# Side-chain chemistry at a minibinder interface with ribosomal protein S17

## The starting interface

The starting design is a helical minibinder of 69 residues that rests against strands and loops of 30S ribosomal protein S17 from Katanobacteria. All structures and binding outcomes described here come from calculation, and none is an experimental measurement.

Target sequence, possibly one domain of the protein: MEKKTIKGKVVSTKMKNTAVLEIAIERRHPVYGKRYTKYTRIKAENLIKAKLGDMVLAVETRPLSRSKRHLITKII

Starting binder sequence: PSLMERLRRARSDEDKVYYKIRIIFEEARRRGLSPGYMFPSAKELARRVGMSLDRFLRLFIRVVRRLNQ

Modelled complex:
């Protein structure tokens, strides 16, 4: 329940055991309050060997490296 | 013995996770698919092996690293 599961698209697999995921973050405009989507990139442990272009589910974990705090667990 | 038999005999949580994942890898191999397409969600897998998501995730990382060498 408290573990955050996110959906993202694999946009890079150039690093060993690591995929870069593009995830959508909903934000609100600071003045008008309208919602908009910002895309950001995170690194995730790619144990299940997702490929470039795959949509995946990742879960938040304890840090696996300095900049890697997510684990890919399923390809959608 | 078969992977299903080894899973049935597994006593430790790590072995239960190991053989459950081995079965998924073997089924993917038989179908010619990447194993990643055969995984249920981590929450569902944790439920199937009867452990918390947090414990399951720690074992999942160890086990898949072992299977990947």
């Amino acid at each position: 329940m408290e573990k955050k599961t996110i959906k993202g698209k694999v946009v890079s697999t150039k690093m060993k055991n690591t995929a870069v995921l593009e995830i959508a973050i909903e934000r609100r405009h600071p003045v008008y309050g309208k919602r908009y989507t910002k895309y950001t990139r995170i690194k995730a442990e790619n144990l299940i060997k997702a490929k470039l272009g795959d949509m995946v589910l990742a879960v938040e974990t304890r840090p696996l490296s300095r900049s890697k705090r997510h684990l890919i667990t399923k390809i959608i | 013995p078969s992977l299903m038999e080894r899973l049935r005999r597994a006593r430790s949580d790590e072995d239960k996770v190991y053989y459950k994942i081995r079965i998924i890898f073997e089924e993917a191999r038989r179908r010619g698919l990447s194993p990643g397409y055969m995984f249920p969600s981590a929450k569902e897998l944790a439920r199937r092996v009867g452990m918390s998501l947090d414990r399951f995730l720690r074992l999942f990382i160890r086990v898949v690293r072992r299977l990947n060498q």

The binder's fourth helix lays L57, F60, I61 and V64 against a hydrophobic patch formed by target L47, I48, V59 and L71. Around it, binder D54 and R65 form salt bridges with target K3 and E45. A binder loop carrying G36, Y37 and F39 follows the target's last strand, and binder A42, in helix 3, meets target T73. Each design below modifies the baseline, the best design up to that point, and is compared with it.

## Helix 4 and the binder loop

The first design combines Y37->H, V64->T and R65->Y, and predicted affinity decreases. In the baseline, Y37 hydrogen-bonds to target D54 and packs against target I75, V64 touches target L47, and R65 pairs with target E45. The variant has no reliable pose, so its contacts are unknown, though lost charge pairing and added polarity beside a leucine are plausible costs.

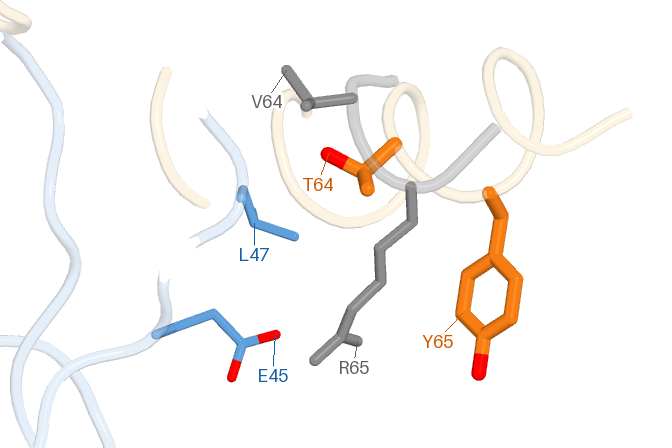
V64->T and R65->Y, overlaid on the baseline pose near target E45 and L47, with old side chains gray, new ones orange and target residues blue. Only one of the repeated predictions is pictured each time, with dashes for its possible hydrogen bonds; the text goes by what most predictions agree on, which may be fewer bonds.

F39->I alone is disfavored by the calculation. The phenylalanine lies against target I48 while its backbone hydrogen-bonds to target K74. Isoleucine is also hydrophobic, yet the complex becomes uncertain, suggesting that shape matters here.

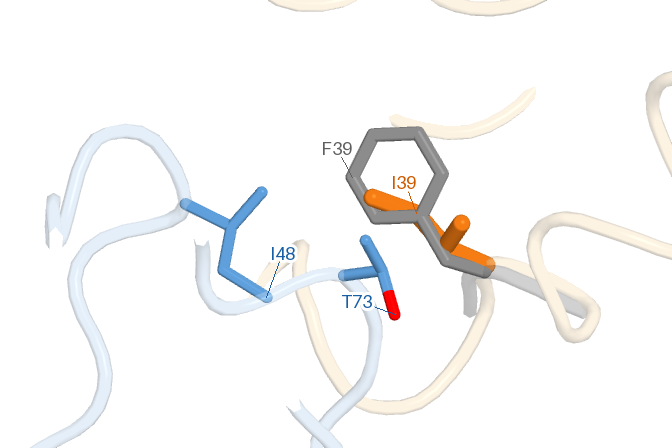
F39->I beside target I48 and T73.

With Y37->F, L57->M and N68->R, predicted affinity decreases. Phenylalanine lacks the hydroxyl that reaches target D54, methionine puts a more flexible chain against target V59, and arginine replaces an amide bonded to the backbone of target L47. No dependable pose distinguishes these effects.

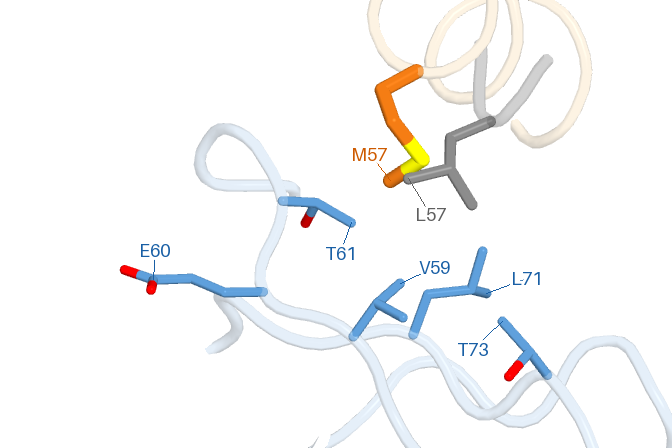
L57->M among target V59, T61, L71 and T73.

The calculation disfavors R65->G. Glycine cannot make the salt bridge to target E45 and also tends to destabilize helices. Either could explain why the binder is no longer placed with confidence.

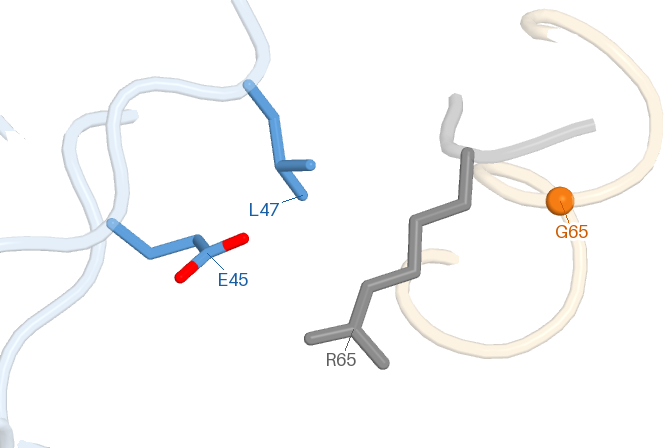
R65->G overlaid on the baseline pose, with target E45 and L47.

## Around the start of helix 3

Pairing F39->R with A42->L decreases predicted affinity. A charged side chain replaces the ring against target I48, and a larger one replaces the methyl group against target T73. Poor hydrophobic matching and crowding are both possible, but the binding mode is unresolved.

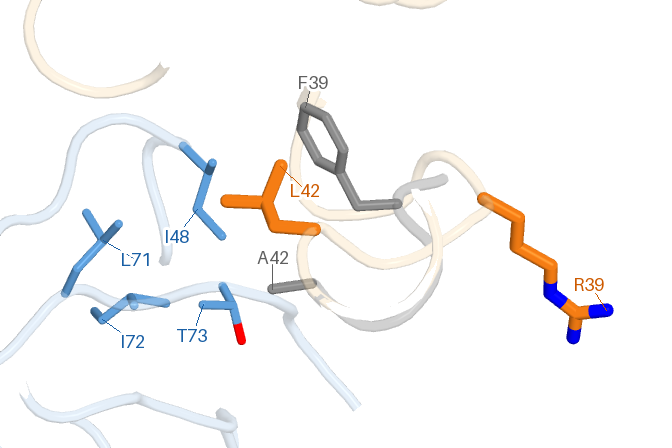
F39->R and A42->L near target I48, L71, I72 and T73.

A42->Y with I61->V is disfavored by the calculation. Tyrosine adds considerable bulk beside target T73, while valine shortens a side chain that packs against target L47 and L71. Without a trustworthy pose, the loss cannot be assigned to either.

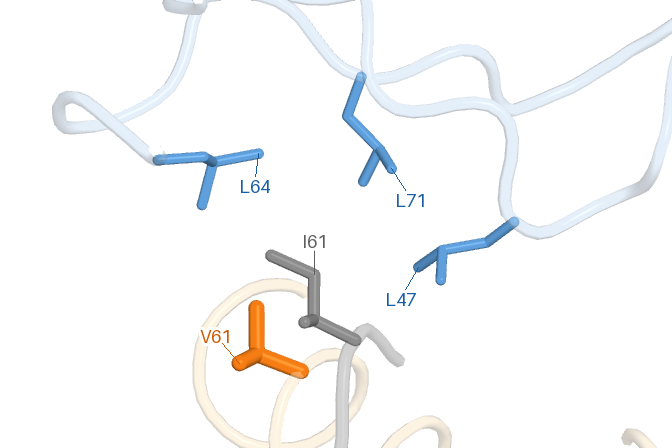
I61->V overlaid on the baseline pose, with target L47, L64 and L71.

Predicted affinity decreases for S41->V, L57->F and V64->T together. S41 only grazes target K74, whereas L57 and V64 rest on target V59 and L47. The variant's placement is uncertain, but disturbed helix packing is a reasonable inference.

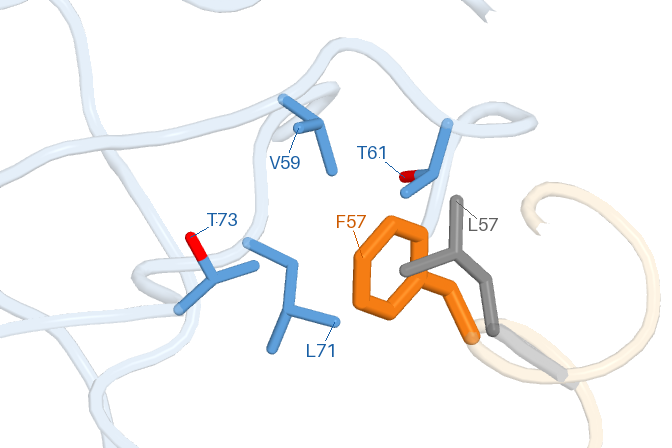
L57->F near target V59, T61, L71 and T73.

The calculation disfavors P40->V combined with M51->L. P40 only brushes target T73 and K74, and M51 has no persistent target contact, so contacts do not explain the result. Proline may help hold the loop's shape.

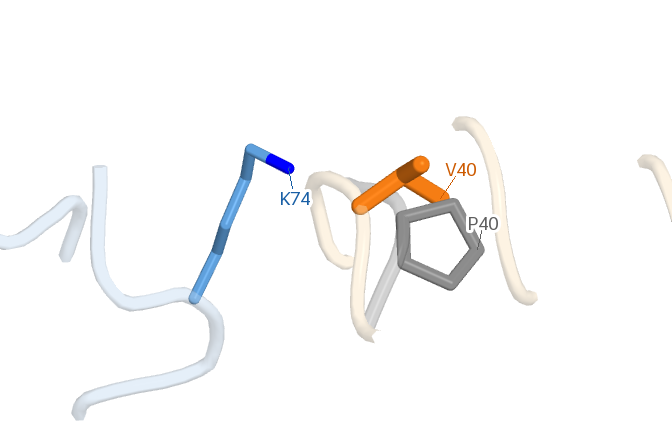
P40->V overlaid on the baseline pose beside target K74.

When F39->R, P40->I and N68->D are combined, predicted affinity decreases and no clear pose emerges. The loop loses its rigid proline and its ring against target I48. Aspartate also lacks the hydrogen-bond donor that asparagine can offer the backbone of target L47.

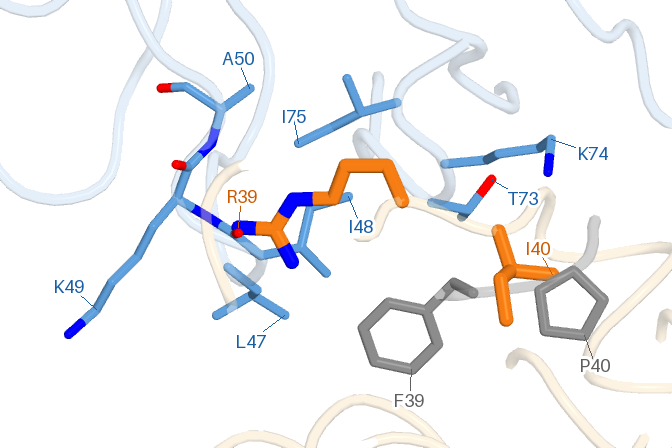
F39->R and P40->I overlaid on the baseline pose near target I48, T73, K74 and I75.

K43->Q is favored by the calculation and is carried into the baseline. The lysine has no lasting target contact, whereas glutamine hydrogen-bonds to target T5. Its neutral amide can both donate and accept, which probably suits the threonine hydroxyl. Removing a positive charge near the target's lysine-rich N terminus may also help.

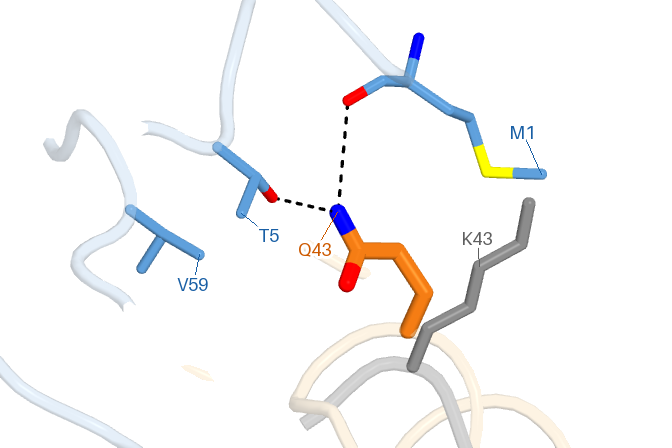
K43->Q with target M1, T5 and V59.

## Packing along the target's strands

On the Q43 baseline, Y37->F with P40->E decreases predicted affinity sharply. Y37 now only packs against target I75, which phenylalanine could in principle also do. The pose is nonetheless unreliable, perhaps because glutamate loosens the loop, although neither substitution is isolated.

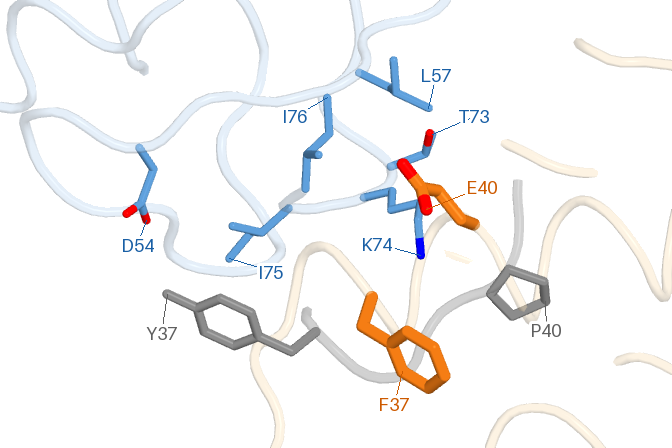
Y37->F and P40->E overlaid on the baseline pose, with target D54, K74, I75 and I76.

F39->M with L57->F is strongly disfavored by the calculation. Both side chains remain hydrophobic, but the shapes presented to target I48 and V59 change and no convincing complex results. Hydrophobicity alone appears insufficient.

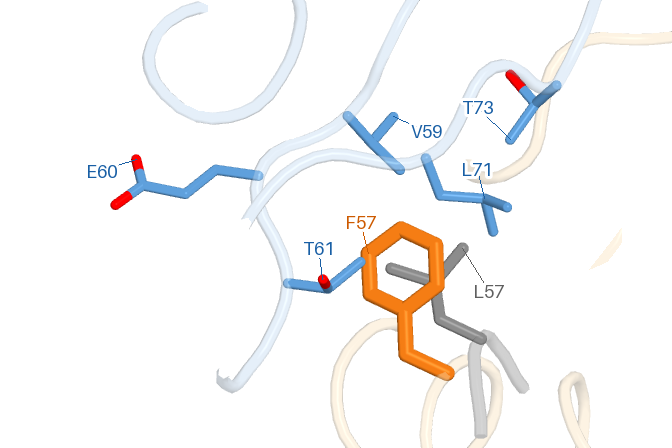
L57->F overlaid on the baseline pose near target V59, T61, L71 and T73.

A large decrease in predicted affinity follows D54->H and L57->S. In this baseline, binder D54 forms its salt bridge with target K4, and L57 covers target V59. Histidine removes the negative charge and serine most of the nonpolar surface, and either may underlie the poorly defined pose.

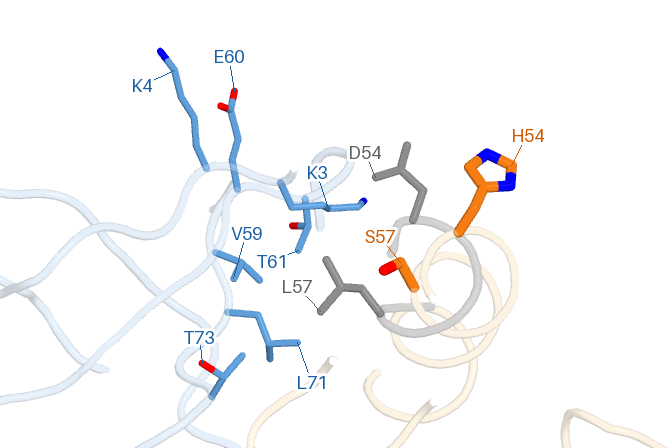
D54->H and L57->S with target K3, K4, V59 and L71.

The combination S34->V, G36->W and R58->Y is disfavored by the calculation. S34 is marginal to target I48, G36 forms a backbone hydrogen bond with target I75, and R58 packs against the like-charged target R62. Any relief of that repulsion is not enough to offset the combined change, and the uncertain pose leaves the cause open.

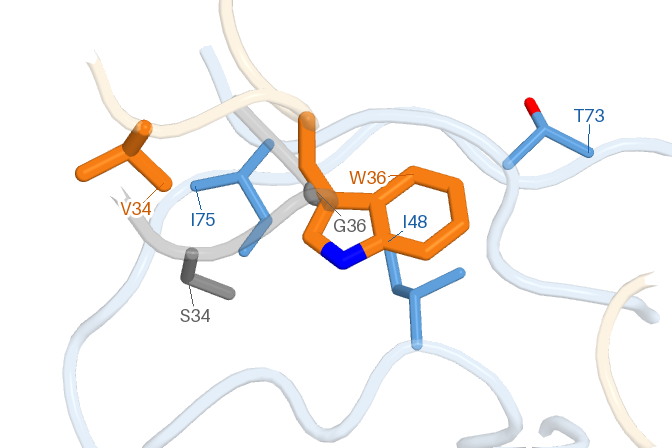
G36->W and S34->V near target I48, T73 and I75.

A42->Y, now on its own, greatly decreases predicted affinity. Alanine sits directly against target T73, and with tyrosine the binder finds no reliable placement. There is probably too little room for a ring.

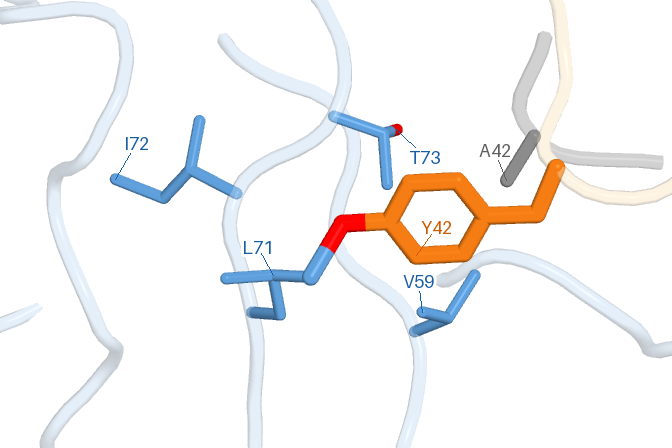
A42->Y among target V59, L71, I72 and T73.

The calculation strongly disfavors A42->S with I61->L. Serine is small but brings a hydroxyl to the contact with target T73. Leucine moves the branch point of a side chain that here packs against target L47, L64 and L71. These modest changes leave the complex unresolved, suggesting a close fit at one or both sites.

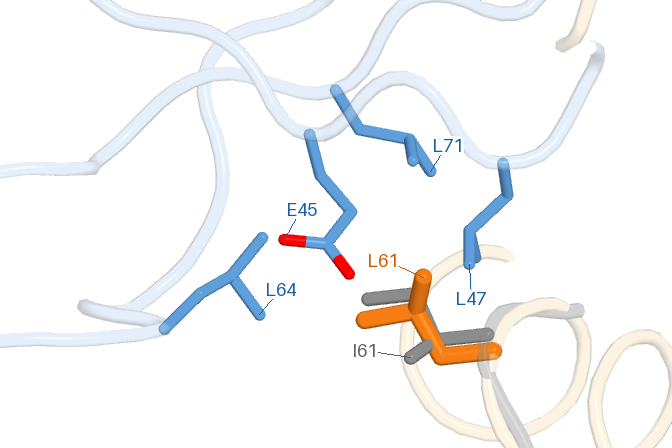
I61->L overlaid on the baseline pose, with target E45, L47, L64 and L71.

For I61->Y alone, predicted affinity decreases steeply and the pose is again uncertain. A long ring with a polar tip probably fits poorly among those target leucines. Valine and leucine also appear only in disfavored designs, though neither is examined alone.

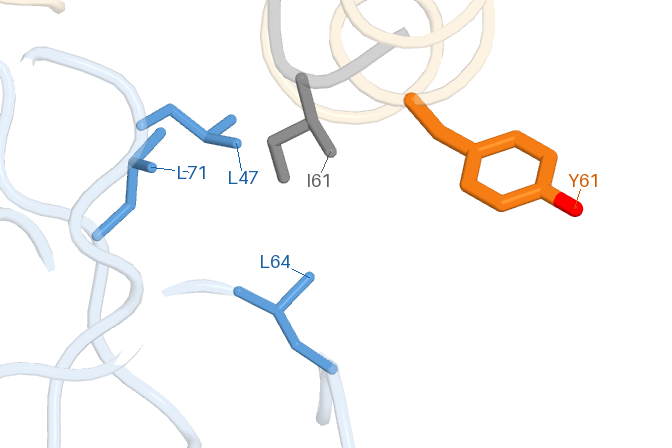
I61->Y overlaid on the baseline pose near target L47, L64 and L71.

## The loop beside the target's C terminus

K20->R with Y37->R increases predicted affinity, and both substitutions enter the baseline. Position 20, in helix 2, has no regular target contact with either residue. R37 keeps the tyrosine's packing against target I75 and adds a salt bridge to target D54 and a hydrogen bond to the backbone of target I76. Arginine's aliphatic stem and charged tip suit this mixed surface, making it the likelier contributor, although it is not isolated.

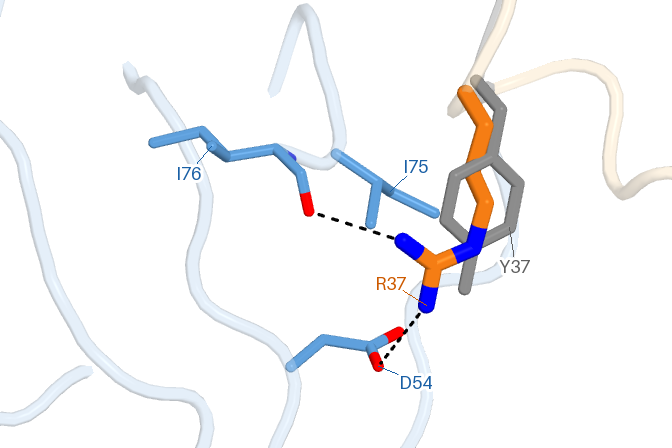
Y37->R with target D54, I75 and I76.

F25->R, G36->Y and L53->M are together favored by the calculation and are retained. Position 25 has no sustained target contact before or after. Y36 packs against target I48 in place of the glycine's backbone hydrogen bond to target I75, while M53 only skims target K3 and V59, where leucine packs against K3. Elsewhere, binder D54 regains its salt bridge to target K3 and binder F60 gains contact with target T73. The gain cannot be apportioned, but position 36 evidently accommodates a ring, so bulk alone may not explain the earlier tryptophan-containing design.

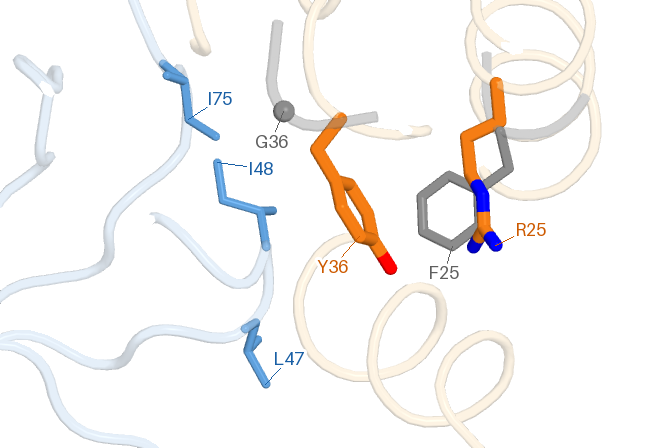
G36->Y and F25->R, with target L47, I48 and I75.

## What the target asks of a binder

This last design is the best overall, with a confidently modelled interface and a large increase in predicted affinity over the start. It carries K20->R, F25->R, G36->Y, Y37->R, K43->Q and L53->M.

Final binder sequence: PSLMERLRRARSDEDKVYYRIRIIREEARRRGLSPYRMFPSAQELARRVGMSMDRFLRLFIRVVRRLNQ

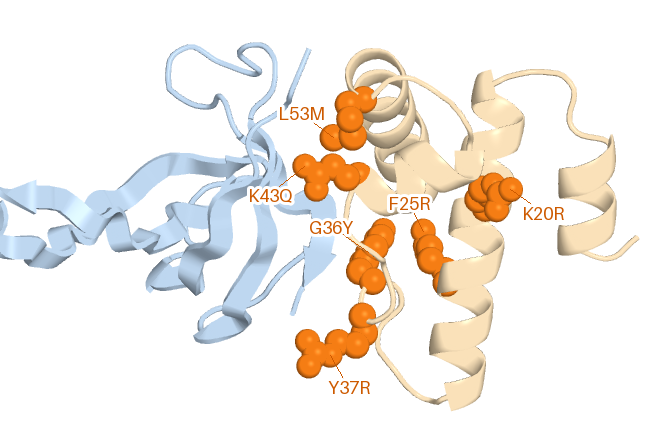
The final complex, with the target pale blue, the binder pale orange and side chains that differ from the start as orange spheres.

The predictions favor keeping the binder's hydrophobic face, with L57 against target V59, F60 against target I48, L71 and T73, I61 against target L47 and L71, and V64 against target L47. They also favor a small A42 opposite target T73 and phenylalanine at 39, whose backbone bond to target K74 persists in the final model although its packing on target I48 does not.

At the rim, the favored binder has D54 facing target K3, R65 facing target E45, and neutral amides at 43 and 68 for target T5 and the L47 backbone. In the loop, Y36 covers target I48, and R37 bonds to the target I76 backbone, its only steady contact in the final model.

The clearest substitutions to avoid, each disfavored alone, are tyrosine at 42 or 61, isoleucine at 39 and glycine at 65. Replacing P40, L57, V64 or N68 is disfavored only in combinations, so that evidence is weaker. Overall, the predictions favor preserving the central packing and adding well-matched contacts at its edges.